# Substitutions in a minibinder against an eL8/eL30/eS12/Gadd45 domain protein

The target is a ribosomal protein eL8/eL30/eS12/Gadd45 domain-containing protein from Bacillota.

Target sequence: MNRNWLNFLGLALSAGAVLTGEQLVVQAVQNKKVYLVIVAEDTGENTYKKVTDKCKFYNIPCIQKAQSDELGHALGKDFRKVVGITDPNFAKALVKKMDA

Starting minibinder: DDDDEIFERFFDAIRNGEDANEVARRIAGSFTRRRALMFARRYIAENDDDDDDDRIIEAFLILIRNARSD

Backbone model:
């Protein structure tokens, strides 16, 4: 429901700074090509554990926030459960907006 | 640079309380999507503590949606 950071996520997508999907995001975490991972609140336990364990191992910030339909709508999709931010400036600004 | 002057006015208008939709649509015909994104990326990289940040981000979204195709 905080539309400010979801609007910002939409801007990041337009700028080409967003990856979506568990497989692509985990791959980017392993290659250290993402600077922030967002996991939807309604993500299943297996996916959540896999993603957060990888983020912890590779020292990538991982935040659980929003429902998958909220993430999806911000990104022009129906549902998205795992989102990666591939630009450090967008990631820094987004973390700040999400902590507010 | 003509783009720099236009964006200076864009920022000033937003900071002076003008509506984000009106400001963005006023200049949308002047920019391609690529150039609008370049300025948005520059804003994100350079600006951290702007009181009007949320309205500026909204204006960039509207601008990018209404900009000319590349």
């Amino acid at each position: 429901m905080n539309r400010n950071w979801l609007n910002f996520l939409g801007l990041a997508l337009s700028a080409g700074a967003v990856l979506t999907g568990e497989q692509l995001v985990v791959q980017a975490v392993q290659n250290k090509k993402v600077y922030l991972v967002i996991v939807a609140e309604d993500t299943g336990e297996n996916t959540y554990k896999k993603v957060t364990d990888k983020c912890k191992f590779y020292n990538i910030p991982c935040i659980q926030k929003a429902q998958s339909d909220e993430l999806g709508h911000a990104l022009g999709k129906d549902f998205r459960k795992v989102v990666g931010i591939t630009d450090p400036n967008f990631a820094k600004a987004l973390v700040k907006k999400m902590d507010a | 640079d003509d783009d720099d002057e236009i964006f200076e006015r864009f920022f000033d208008a937003i900071r002076n309380g003008e509506d984000a939709n009106e400001v963005a649509r006023r200049i949308a015909g002047s920019f391609t999507r690529r150039r609008a994104l370049m300025f948005a990326r520059r804003y994100i990289a350079e600006n951290d503590d702007d009181d009007d940040d949320d309205r500026i981000i909204e204006a960039f979204l509207i601008l990018i949606r209404n900009a000319r195709s590349d």

Every structure and binding outcome described here is computed rather than measured.

## Step 1: L37R

Leu37, in the binder's third helix, rests against target Ser14 and Ala15. Replacing it with arginine is computed to be unfavorable. The variant has no reliable bound pose, perhaps because a long, charged side chain suits these small residues poorly.

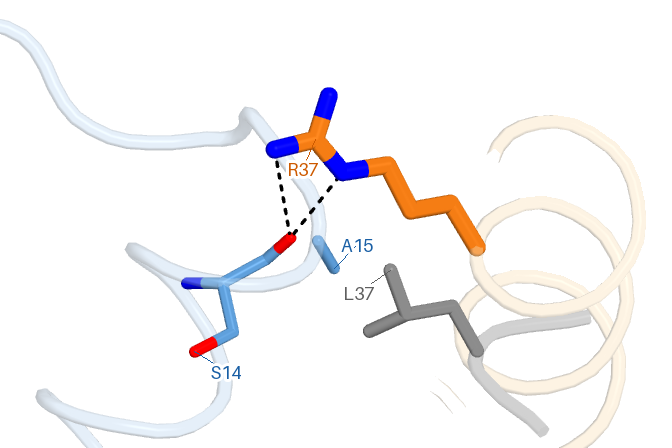
L37R beside target Ser14 and Ala15, with the old side chain gray, the new one orange and target residues blue. These views use one predicted model apiece and draw its polar contacts as dashes; the text counts only contacts that most of the models share.

## Step 2: L37I

The same leucine, against target Ser14 and Ala15, becomes isoleucine. Predicted affinity is higher, and this variant becomes the current lead. Ile37 contacts only Ala15, so any benefit probably comes from the fit of its branched, nonpolar shape.

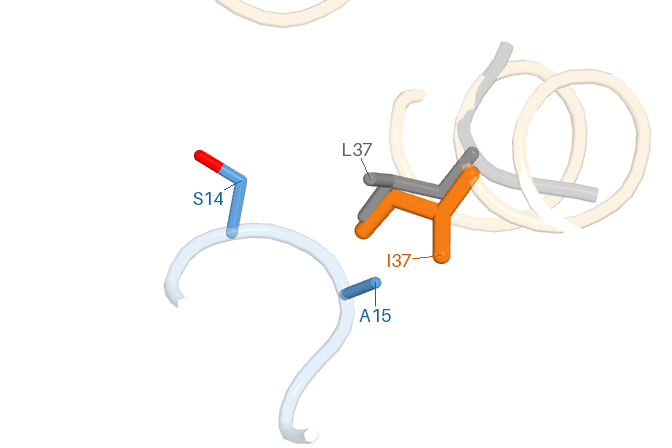
L37I with target Ser14 and Ala15.

## Step 3: R41S

Binder Arg41, in helix 3, hydrogen-bonds to the target's Ala15 backbone, forms a salt bridge with Asp87 and lies against Ala15 and Phe90. Serine here is expected to hurt greatly. No dependable pose emerges, and serine is probably too short to reach these partners.

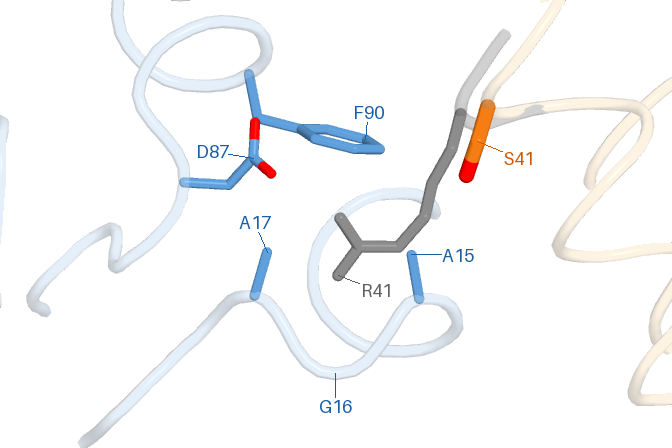
R41S overlaid on the earlier pose, near target Ala15, Asp87 and Phe90.

## Step 4: F60M

Phe60, in binder helix 4, only grazes target Leu11. The methionine variant is inferior by the score. Met60 packs against Leu11 and binder Asp48 gains a salt bridge to target Lys92, but binder Leu61 loses contact with Asn7. A flexible chain may support this helix less well than a rigid ring.

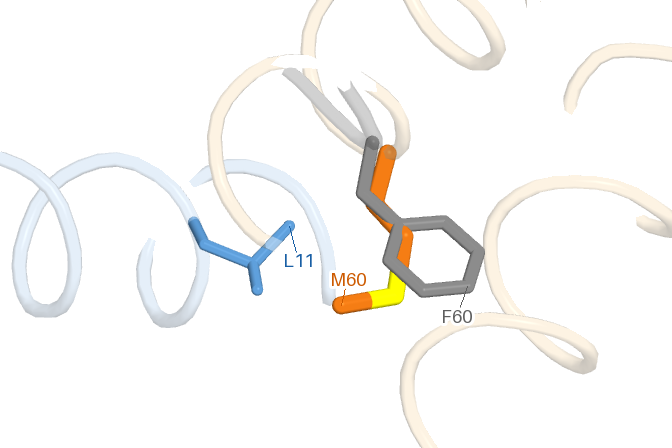
F60M beside target Leu11.

## Step 5: I57R + I64S

In binder helix 4, Ile57 contacts target Phe8 and Leu11, while Ile64 contacts Ser14. With arginine and serine in their places, predicted affinity is far lower and the pose is uncertain. Charge against a hydrophobic patch or lost packing at Ser14 could each be responsible.

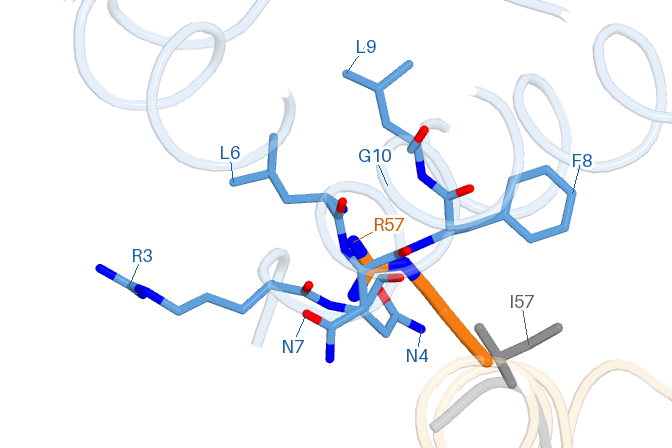
I57R overlaid on the earlier pose, near target Asn4, Asn7 and Phe8.

## Step 6: I44V

Binder Ile44, in helix 3, sits against target Phe8, Asn89 and Phe90. Shortening it to valine is computed to be favorable, and the current lead takes on this substitution. Val44 keeps the same partners, so the contacts do not explain the gain, though a smaller side chain may fit more easily.

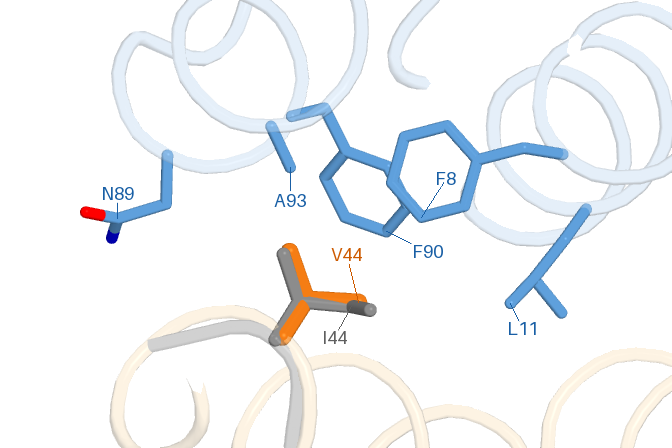
I44V among target Phe8, Asn89 and Phe90.

## Step 7: V44I + D48V + I57V

Binder Val44, against target Phe8, Asn89 and Phe90, reverts to isoleucine. Valine replaces both Asp48, a loop residue paired with target Lys96, and Ile57, which touches Phe8 and Leu11. The combination is far inferior by the score. Positions 44 and 57 keep their partners, while Val48 trades the salt bridge for packing against Asn89 and Lys92. The reversion probably contributes, given step 6, but the other effects cannot be separated.

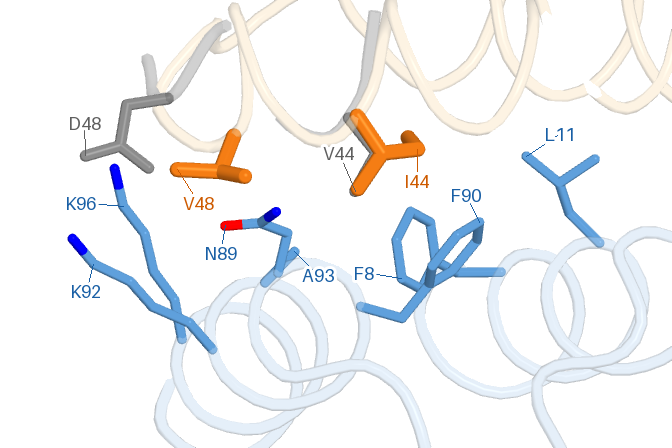
V44I + D48V with target Phe8, Asn89, Phe90, Lys92 and Lys96.

## Step 8: R41H

Histidine replaces binder Arg41, which engages target Ala15, Asp87 and Phe90. Predicted affinity is essentially unchanged, and the current lead keeps arginine. His41 retains the Ala15 backbone hydrogen bond and packs against Asp87 and Phe90, while binder Phe60 settles against Leu11. The salt bridge thus appears dispensable when reach and hydrogen bonding are preserved.

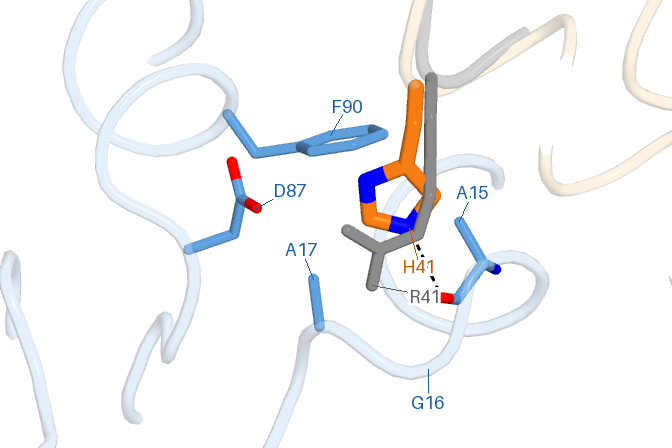
R41H near target Ala15, Asp87 and Phe90.

## Step 9: D49L + D53E

Binder loop residues Asp49 and Asp53 form salt bridges with target Lys96 and Lys97, respectively. Changing them to leucine and glutamate is computed to be strongly unfavorable. Leu49 contacts Phe8 and Ala93, and Glu53 finds no lasting partner. The new packing apparently fails to offset losing both charge pairs.

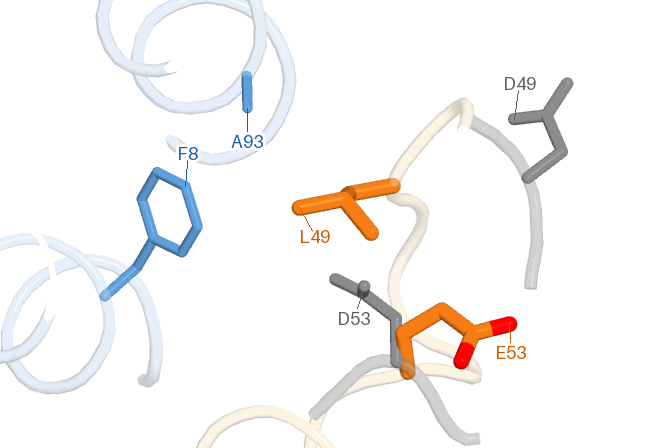
D49L + D53E near target Phe8 and Ala93, with the old binder overlaid on the new pose.

## Step 10: D53G

Binder Asp53, paired with target Lys97, becomes glycine. The score hardly moves, and the substitution is not carried forward. Gly53 makes no steady contact, so this salt bridge seems to matter little. That casts suspicion on D49L in step 9, although it is never tested alone.

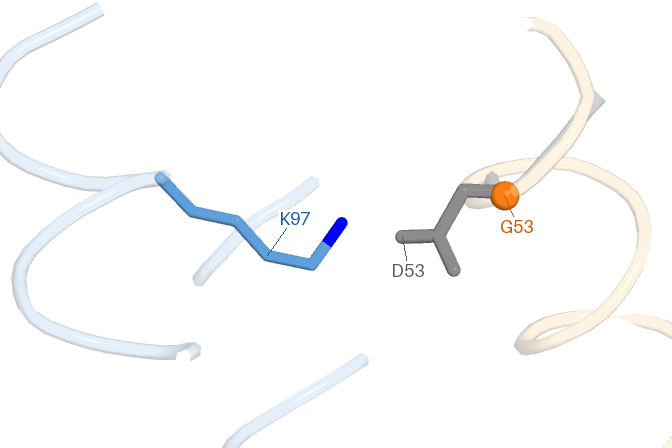
D53G near target Lys97.

## Step 11: I37D

Aspartate replaces binder Ile37, which lies against target Ala15. Predicted affinity is much lower, and the complex cannot be modelled with confidence. Both charged residues tried here fare poorly, suggesting that the Ala15 surface calls for a nonpolar partner.

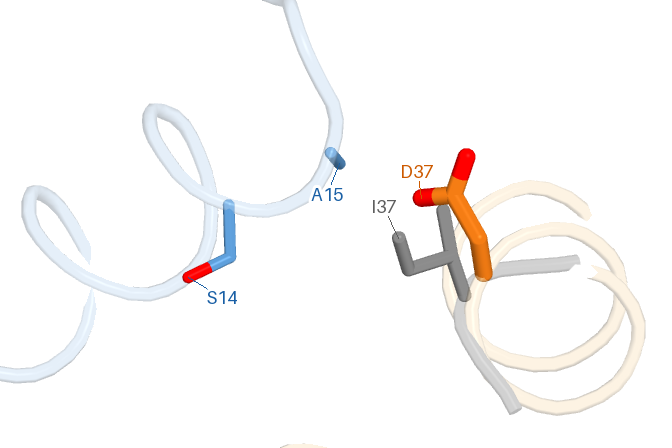
I37D overlaid on the earlier pose, beside target Ser14 and Ala15.

## Step 12: I57T + L61K

In binder helix 4, Ile57 touches target Phe8 and Leu11, and Leu61 touches Leu11. Threonine and lysine in their places are expected to help greatly, and both enter the current lead. Thr57 keeps its predecessor's partners and adds Asn7. Lys61 hydrogen-bonds to Asn7 and lies along Gly10 and Leu11, which binder Phe60 now also packs against. Side chains with both polar and nonpolar parts plausibly suit this edge of the hydrophobic patch, but neither substitution can be credited alone.

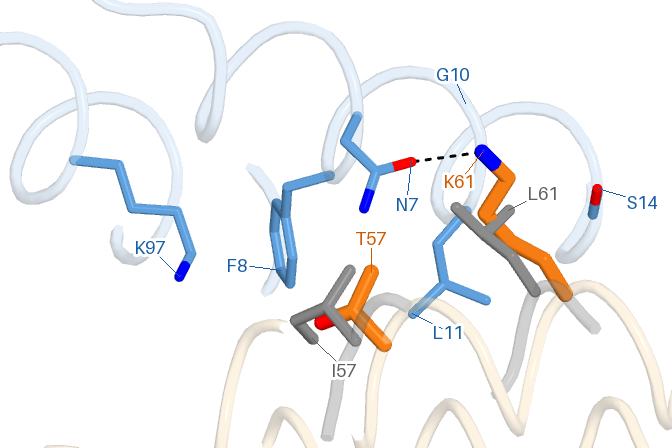
I57T + L61K with target Asn7, Phe8, Gly10 and Leu11.

## Step 13: D48A + D50G + D52I

Three binder loop aspartates become alanine, glycine and isoleucine. Asp48 has a salt bridge and a backbone hydrogen bond with target Lys96, whereas Asp50 and Asp52 have no steady partners. The variant is superior by the score and becomes the current lead.

Ala48 packs against Asn89 and Lys92, and Gly50 brushes Lys96. Ile52 contacts Phe8 and Lys97, with a backbone hydrogen bond to the latter. Binder Asp49 now pairs with Lys92, and Asp54 takes over the Lys97 salt bridge from Asp53. The loop may benefit from added nonpolar contact alongside its remaining charge pairs, though individual contributions are unresolved.

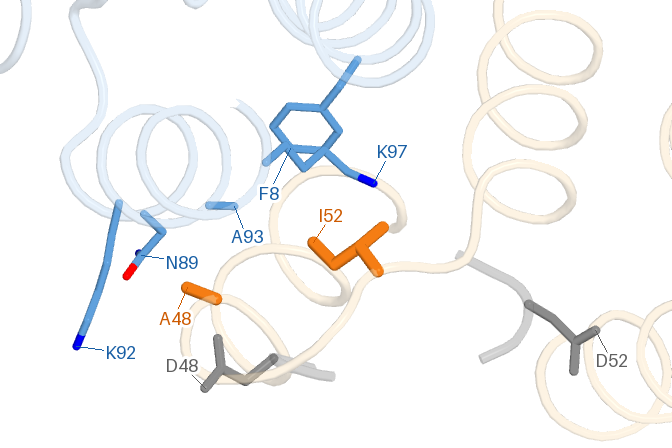
D48A + D52I near target Phe8, Asn89, Lys92 and Lys97, with the old binder overlaid on the new pose.

## Step 14: F10R

Phe10, in binder helix 1, has no steady target contact. Arginine here is expected to hurt. Arg10 also stays clear of the target, but binder Ile52 loses its packing against Lys97 as Asp51 pairs with that lysine. The effect is presumably indirect, perhaps through the binder's fold.

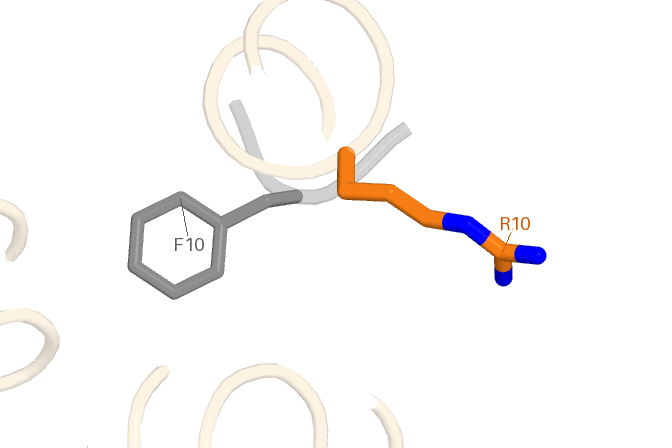
F10R, with no target residue close enough to be drawn.

## Step 15: E58S + F60M

In binder helix 4, Glu58 lightly touches target Asn7, and Phe60 rests on Leu11. With serine and methionine, predicted affinity is lower. Ser58 and binder Asp54 both hydrogen-bond to Asn7, and Met60 keeps Leu11. However, Asp54 loses its Asn4 hydrogen bond and Lys97 salt bridge, and binder Ile52 no longer packs against Lys97. These losses may outweigh the new bonds.

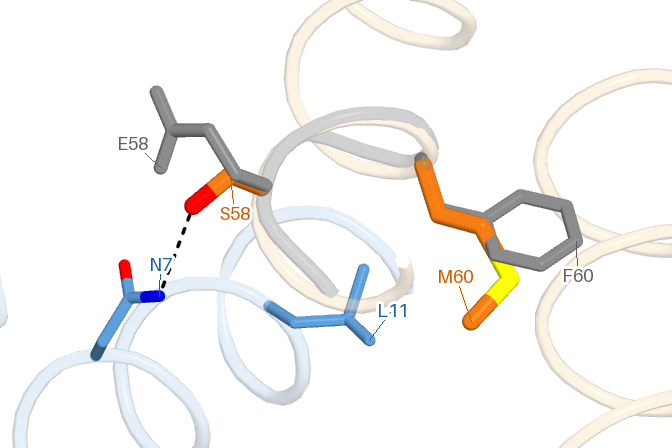
E58S + F60M with target Asn7 and Leu11.

## Step 16: F60M

Binder Phe60, against target Leu11, becomes methionine on its own. This is computed to be unfavorable. Met60 still contacts Leu11 and binder Asp49 gains a backbone hydrogen bond to Lys96, but Ile52 again loses its Lys97 packing. All three Met60 variants fall behind, suggesting that the aromatic ring helps hold the interface in place.

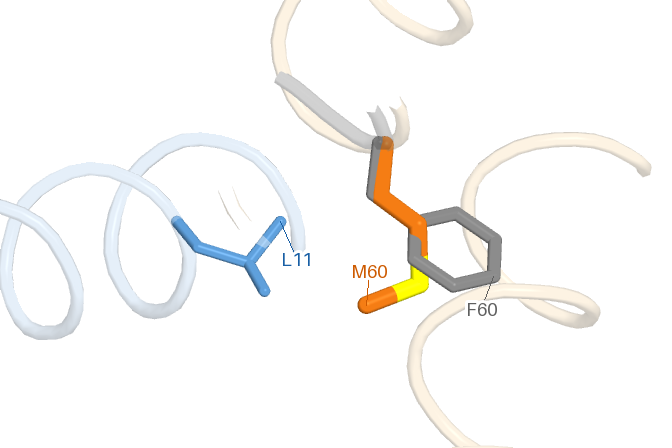
F60M next to target Leu11.

## The final design

The best design overall comes from step 13 and carries L37I + I44V + D48A + D50G + D52I + I57T + L61K. Its interface is modelled with confidence, and its predicted affinity is far higher than that of the starting design.

Final minibinder: DDDDEIFERFFDAIRNGEDANEVARRIAGSFTRRRAIMFARRYVAENADGDIDDRITEAFKILIRNARSD

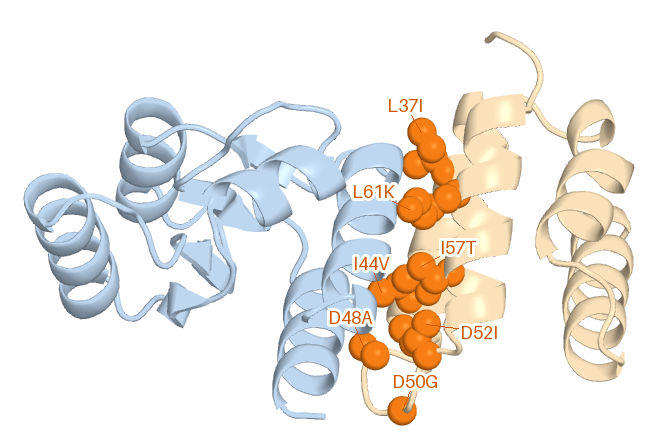
The final complex, with the target pale blue, the binder pale orange and side chains that differ from the start as orange spheres.

## What the predictions favor

On binder helix 3, the predictions favor nonpolar, branched side chains: isoleucine at 37 against target Ala15, and the smaller valine at 44 against Phe8 and Phe90. Position 41 appears to need enough reach to hydrogen-bond to the Ala15 backbone and cover Phe90, which arginine and histidine both provide.

On helix 4, they favor phenylalanine at 60 beside target Leu11, and the pairing of Thr57 with Lys61, which covers Leu11 while engaging polar Asn7. Binder Asp54 links to target Asn4 and Lys97, and Ile64 rests on Ser14, though neither is tested alone.

In the loop, the favored combination has small residues at 48 and 50 and isoleucine at 52 against target Phe8, with Asp49 retained to pair with a target lysine. Aspartate at 53 appears optional.

The predictions argue against charge at 37, serine at 41, methionine at 60 and arginine in place of binder Phe10. Arginine at 57, valine at 48 or 57, leucine at 49 and serine at 64 also warrant caution, although each is seen only in an unfavorable combination.